# Antibody design review: a HIRAN domain-containing protein from Lutibacter

A tyrosine at the start of a strand, just past a short turn, is the landmark of this site on the target, a HIRAN domain-containing protein from Lutibacter. The binder is an antibody Fv.

Target sequence: MSGRIKFEDRVFYISVRGIRFENSDGSSRTEYLLKLKPNDKLELVKEPDNIFDKHAVKIVYEKNLQIGYVPKELSSIISEYLESGLRYEIKHLNISRAEIGYRLSCEFNLKFSKEI

Starting design: VH: DVQLQESGPSLVKPSQTLSLTCSVTGDSITSRAWSWIRKFPGNRLEYMGYVSKDGSTYYNPSLKSRISITRDTSKNQYYLDLNSVTTEDTATYYCANGNFDYWGQGTLVTVSA VL: DIVLTQSPATLSVTPGNSVSLSCRASQSVDLFLHWYQQKSHESPRLLIKYASESESGIPSRFRGRGRGTRFRLSINSVETEDFGMYFCQQGYDDHLTFGGGTKLEIK

Predicted structure:
Amino acid sequence: MSGRIKFEDRVFYISVRGIRFENSDGSSRTEYLLKLKPNDKLELVKEPDNIFDKHAVKIVYEKNLQIGYVPKELSSIISEYLESGLRYEIKHLNISRAEIGYRLSCEFNLKFSKEI
Amino acid sequence: DVQLQESGPSLVKPSQTLSLTCSVTGDSITSRAWSWIRKFPGNRLEYMGYVSKDGSTYYNPSLKSRISITRDTSKNQYYLDLNSVTTEDTATYYCANGNFDYWGQGTLVTVSA
Amino acid sequence: DIVLTQSPATLSVTPGNSVSLSCRASQSVDLFLHWYQQKSHESPRLLIKYASESESGIPSRFRGRGRGTRFRLSINSVETEDFGMYFCQQGYDDHLTFGGGTKLEIK
């Protein structure tokens, strides 16, 4: 019954979406990204009540400070991997300043594997 | 270190095309976005547009029908062409990178009959 | 266009005193507000990025603050080298805009 779909070890390239928007409590996603270090711990949190994407996955710092979303085109499969029993690790966190207007981007590799 | 230098005419007649060159040293023209900004008499600054790393452009809507920003990667230069100028285009023209942390010295262009 | 309104237009100060310059945006620009100094016959010089982050080499007497629509640049104990024009600039969208500037002059 269990295990009908085998989840192999996999790495996703993530470009964080929604950075320029405020959180619902008025906090700035940008402000926090400016302070992040490459080794800071980020977590993935599913948001099943999101009216725009039922598979939405938030990216948070310190449990509740959202910095953005997993891209919509990847949200469904990453949501499945989060339920798979595989562990995940965020690697190569890179926060860069855009070439125009100092807009921020945040990118990382999201690695799912049986042994982390 | 990155350095930028504007060159071109200091006097252009109305209805002609203003053409300026920015020469870049210390970095490849394809590694950054590059901008043109102008400063009018009275100290008002106006952003004119950019060319990005991939060659795509953005133009200020107030100039969009008259402006062209291009580059030549072999010469490590980028260019401003502003068509159909009037005396209202008299300004000091600056080249800068896209985030404005490197600027040229500026070149005054006077549009006068 | 996102309009940036700077005030006052001119600020006269005796060296050693402190000043605060205002920039107000017509809509939120979040933290994408940057400050420049321009002295006579020079190019603009970036002082502060992201409202409050000092550019490398900028004296600590320059401090920026704000988020959204209201921003300030403070200069603690103004020095004679600080006189000149100060501009704010928003980078929230591709249509970058500048404020009208504040002239800082000796009283």

Every structure and every effect on binding described here is computed, not measured. Numbering runs sequentially along each chain, without an antibody numbering scheme. Binder residues are marked heavy or light, and all others belong to the target.

At the start, both chains surround that tyrosine, Y102. In the preceding turn, I100 rests against heavy A33, heavy Y50 and light L96. The light chain also reaches R97, R103 and a helix bearing T30, E31 and L34. Each variant is compared with the template, meaning the best design so far.

## 1. Heavy N99R

The heavy N99R variant is predicted to associate with the target more readily than the starting design, and it becomes the template. In CDR-H3, the asparagine side chain hydrogen bonds to the backbone of A98, G101 and Y102. Arginine reaches the backbone of R97 instead, still lies against E99 and Y102, and bonds to Y102 through its own backbone. This arrangement apparently outweighs the losses, which include the bond from heavy D101 to Y102 and the contact of heavy K53 with E99.

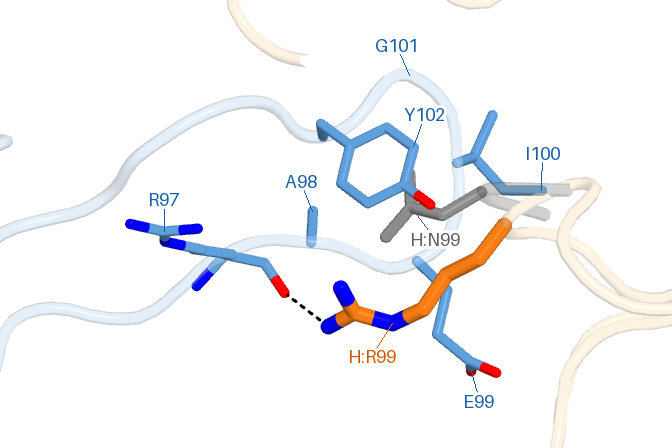
Heavy N99R beside target R97 through Y102, with the old side chain gray, the new one orange and target residues blue. The close-ups each come from a single predicted structure, whose polar contacts are dashed; only those that persist from model to model count as bonds in the text.

## 2. Light Y92L

Versus the template, light Y92L is predicted to be the weaker binder. The CDR-L3 tyrosine rests on R20 and bonds to it through the binder's backbone. Leucine touches R20 and T30, but that bond disappears, as does the one from light G91 to R103. The ring may help position the loop's backbone for both arginines.

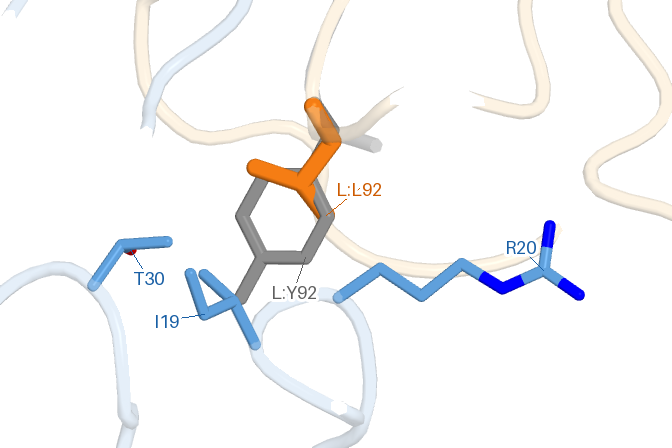
Light Y92L near target I19, R20 and T30, with the old binder laid onto the new pose.

## 3. Light L31K

Predicted affinity following light L31K turns out far lower. The CDR-L1 leucine sits against T30 and E31 on the helix. Lysine might seem a natural partner for E31, but that glutamate already pairs with light R67. The variant cannot be placed reliably on the target, so a need for nonpolar packing here is only an inference.

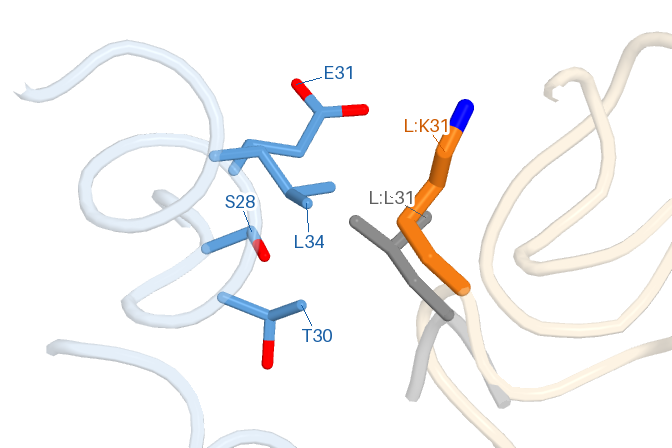
Light L31K with target S28, T30, E31 and L34.

## 4. Heavy G98W

Under heavy G98W, modelled affinity moves sharply downward. This CDR-H3 glycine only grazes E99 and I100, and the tryptophan variant yields no dependable bound structure. Sparse contact need not mean spare room: a bulky ring may crowd the turn or distort the binder's loop.

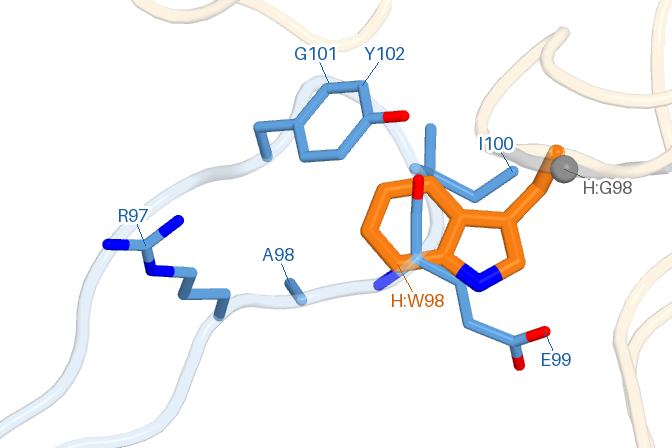
Heavy G98W laid onto the earlier design's pose, beside target R97 through Y102.

## 5. Light L96D

The light L96D variant is expected to associate far less readily than the template. Leucine in CDR-L3 supplies part of the nonpolar surface around I100. Where aspartate would sit is uncertain, but burying a charge against an isoleucine is a plausible cost.

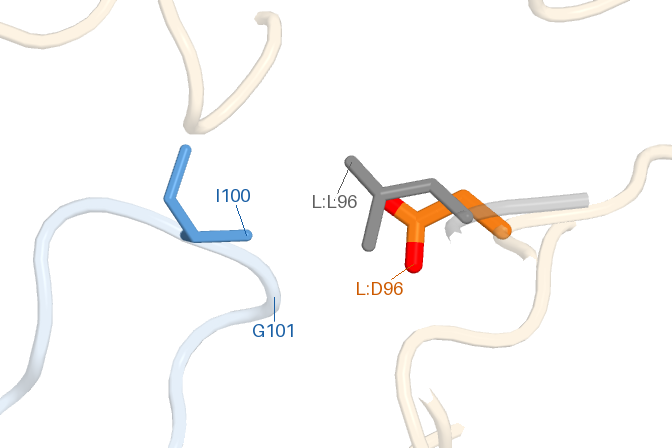
Light L96D with target I100 and G101.

## 6. Heavy Y50S

Against the template, heavy Y50S is computed to be much the weaker binder. The CDR-H2 tyrosine also leans on I100. Serine is probably too small to replace that surface, though the modelled complex is too uncertain to confirm it.

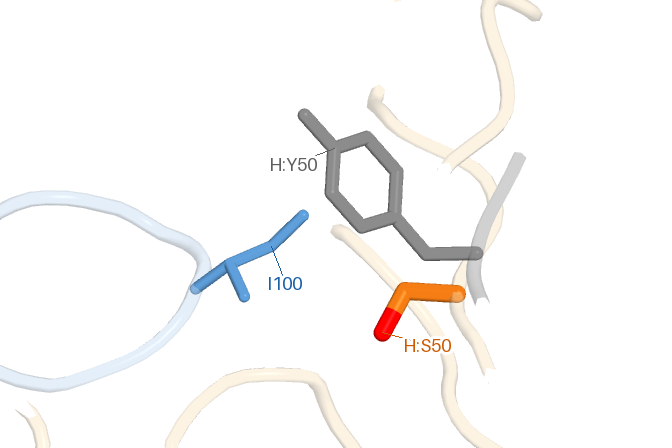
Heavy Y50S beside target I100.

## 7. Heavy A33Y

Following heavy A33Y, predicted affinity comes out far lower. The CDR-H1 alanine touches I100 and hydrogen bonds to E99 through its own backbone. Tyrosine contacts both residues but loses the bond. Heavy K53 regains E99 and heavy R99 gains a bond to the A98 backbone, yet these do not compensate. The larger side chain may push the turn out of its preferred seat.

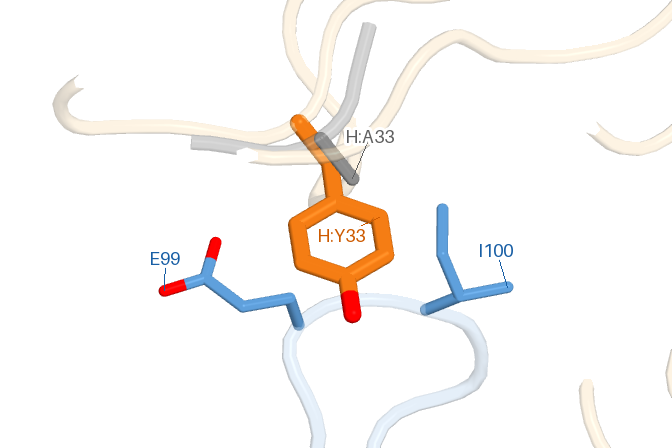
Heavy A33Y with target E99 and I100.

## 8. Light Y50L

With light Y50L, computed affinity moves upward, and the swap joins the template. The CDR-L2 tyrosine contacts L34, R97, Y102 and L104 and bonds to the Y102 backbone. Leucine keeps only the packing against R97 and Y102. The contacts do not explain the gain, although a smaller nonpolar side chain might fit with less strain.

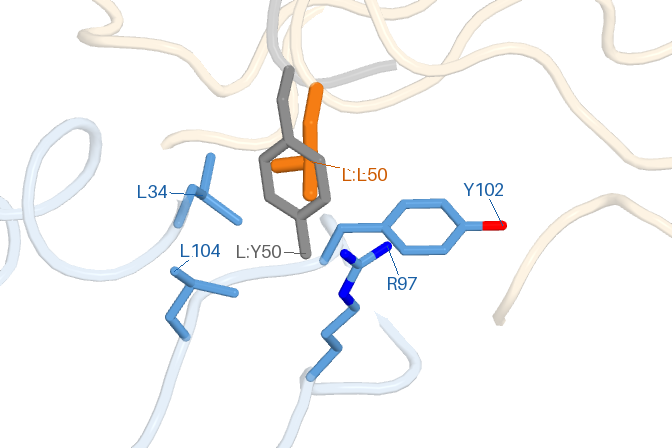
Light Y50L among target L34, R97, Y102 and L104.

## 9. Heavy G98S

The heavy G98S variant is predicted to associate much less readily than the template. Serine, like glycine, hardly reaches E99 and I100. Elsewhere, heavy A33 leaves I100 and light D93 loses its backbone bond to R103, although light K49 also moves away from the like-charged R97. Since small and large replacements both fare badly, the loop may depend on glycine's minimal size or backbone freedom.

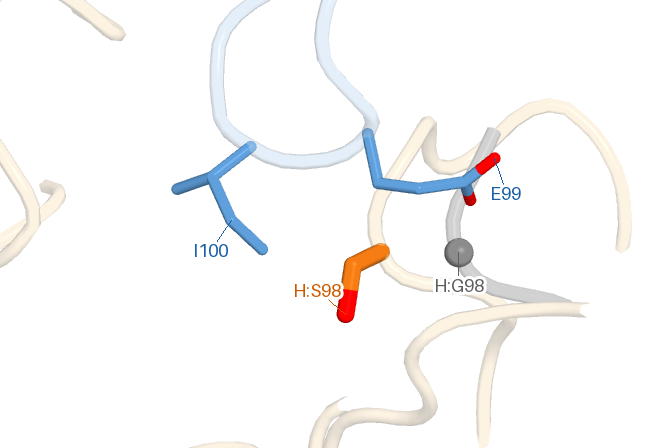
Heavy G98S next to target E99 and I100.

## 10. Heavy R32Y + light Y92E

Compared with the template, heavy R32Y + light Y92E is expected to be a far weaker binder. Heavy position 32, in CDR-H1, only brushes E99 with either side chain. Glutamate at light 92 gives up the packing and backbone bond to R20 without forming a salt bridge, and light F32 loses R20 too. This casts suspicion on the light swap, but neither is tested alone.

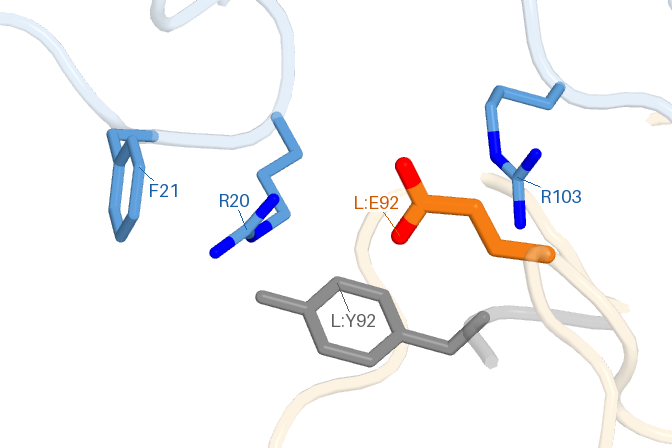
Light Y92E with target R20, F21 and R103.

## 11. Heavy R99S

Modelled affinity after heavy R99S turns out much lower. Serine touches A98 and Y102 but lacks arginine's hydrogen bonds to R97 and Y102. Across the interface, light R67 loses its salt bridge to E22, suggesting that a short side chain here lets the whole binder shift.

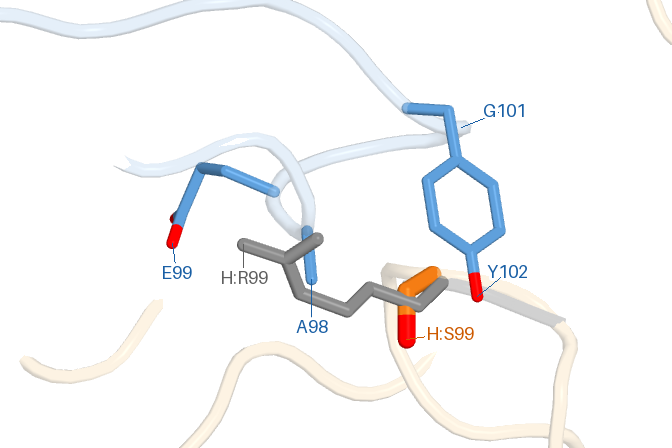
Heavy R99S near target A98, E99, G101 and Y102, with the old binder laid onto the new pose.

## 12. Light F32Y

Under light F32Y, predicted affinity rises, and the swap is carried forward. The CDR-L1 ring keeps its place among R20, T30, Y102 and R103, while the new hydroxyl bonds to T30 and the L104 backbone. Adding these bonds without sacrificing the ring's packing probably accounts for the gain. Elsewhere, heavy A33 loses contact with I100, and light K49 moves away from R97.

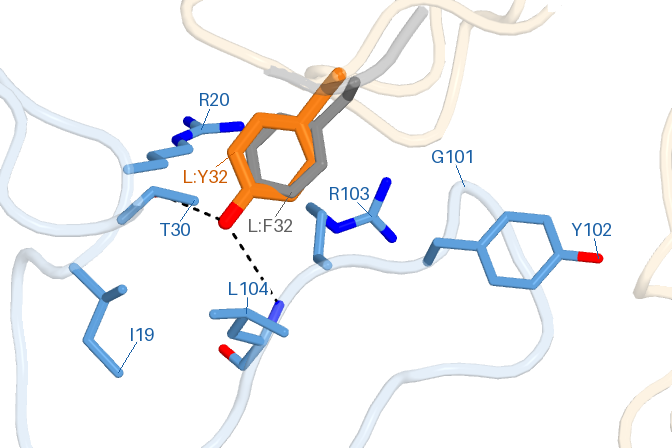
Light F32Y among target residues including R20, T30, Y102, R103 and L104.

## 13. Heavy R99F

The heavy R99F variant is computed to associate about as readily as the template, which keeps arginine. Phenylalanine loses the bond to the R97 backbone but lies along R97, A98, E99 and Y102, and its own backbone still bonds to Y102. Light K49 again approaches R97. Broader packing may offset the lost bond, and a positive charge appears dispensable.

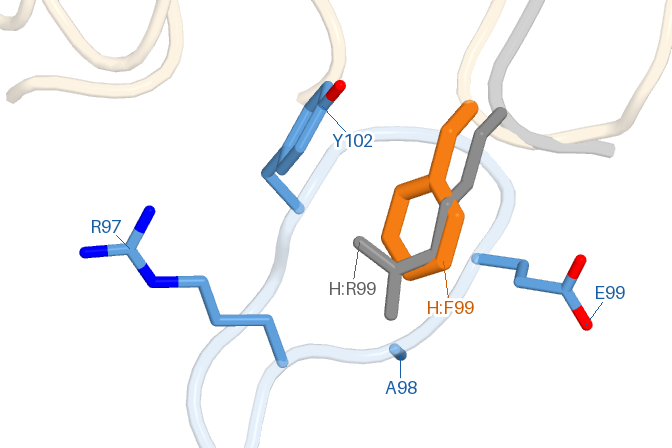
Heavy R99F with target R97, A98, E99 and Y102.

## 14. Heavy R99Q

Versus the template, heavy R99Q is predicted to be about an equally good binder, so arginine stays. Glutamine also lacks the R97 bond, and light K49 again sits near R97. What arginine, phenylalanine and glutamine share is packing against E99 and Y102 together with a bond from their own backbone to Y102. The shorter asparagine and serine may be unable to support that arrangement.

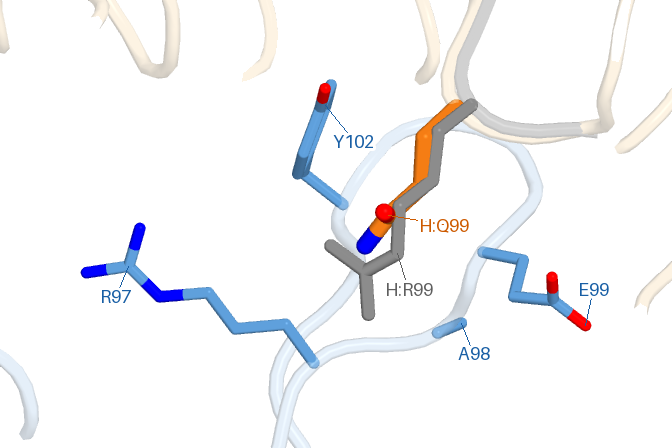
Heavy R99Q beside target R97, A98, E99 and Y102.

## 15. Light K49L + light Y92F

Expected affinity following light K49L + light Y92F turns out higher, and both swaps enter the template. Leucine at framework position 49 keeps the Y102 contact and removes a positive charge that lies near R97 in several models. Phenylalanine at light 92 preserves the packing and backbone bond to R20 and adds contact with F21. Heavy A33 loses its packing against E99. Either swap, or both, could supply the gain.

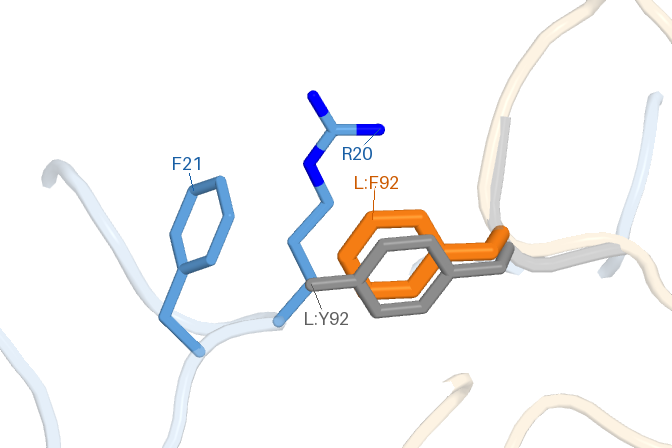
Light Y92F with target R20 and F21.

## The resulting design

The best design combines heavy N99R with light F32Y + K49L + Y50L + Y92F. It is predicted to bind far better than the start, and its interface is modelled with confidence.

Final sequence: VH: DVQLQESGPSLVKPSQTLSLTCSVTGDSITSRAWSWIRKFPGNRLEYMGYVSKDGSTYYNPSLKSRISITRDTSKNQYYLDLNSVTTEDTATYYCANGRFDYWGQGTLVTVSA VL: DIVLTQSPATLSVTPGNSVSLSCRASQSVDLYLHWYQQKSHESPRLLILLASESESGIPSRFRGRGRGTRFRLSINSVETEDFGMYFCQQGFDDHLTFGGGTKLEIK

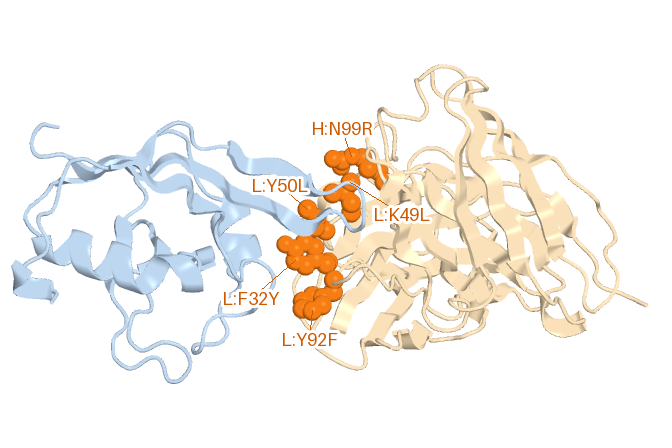
The final complex, with the target pale blue, the binder pale orange and side chains that differ from the start as orange spheres.

## What this target wants

The predictions favor enclosing Y102 with leucines at light 49 and 50, a tyrosine at light 32 that also bonds to T30 and L104, and a long or bulky residue at heavy 99, whether arginine, glutamine or phenylalanine. Around E99 and I100, they favor the packing of heavy Y50 and light L96, a small heavy A33 and glycine at heavy 98. Light L31 suits the helix, and an aromatic ring at light 92 suits R20.

Salt bridges persist from light E53 to R97, light D94 to R103, and light R67 to E22 and E31, though no swap tests them directly.

The predictions argue against charge at light 31 or 96, added bulk at heavy 33 or 98, serine at heavy 50 or 99, and losing the ring at light 92.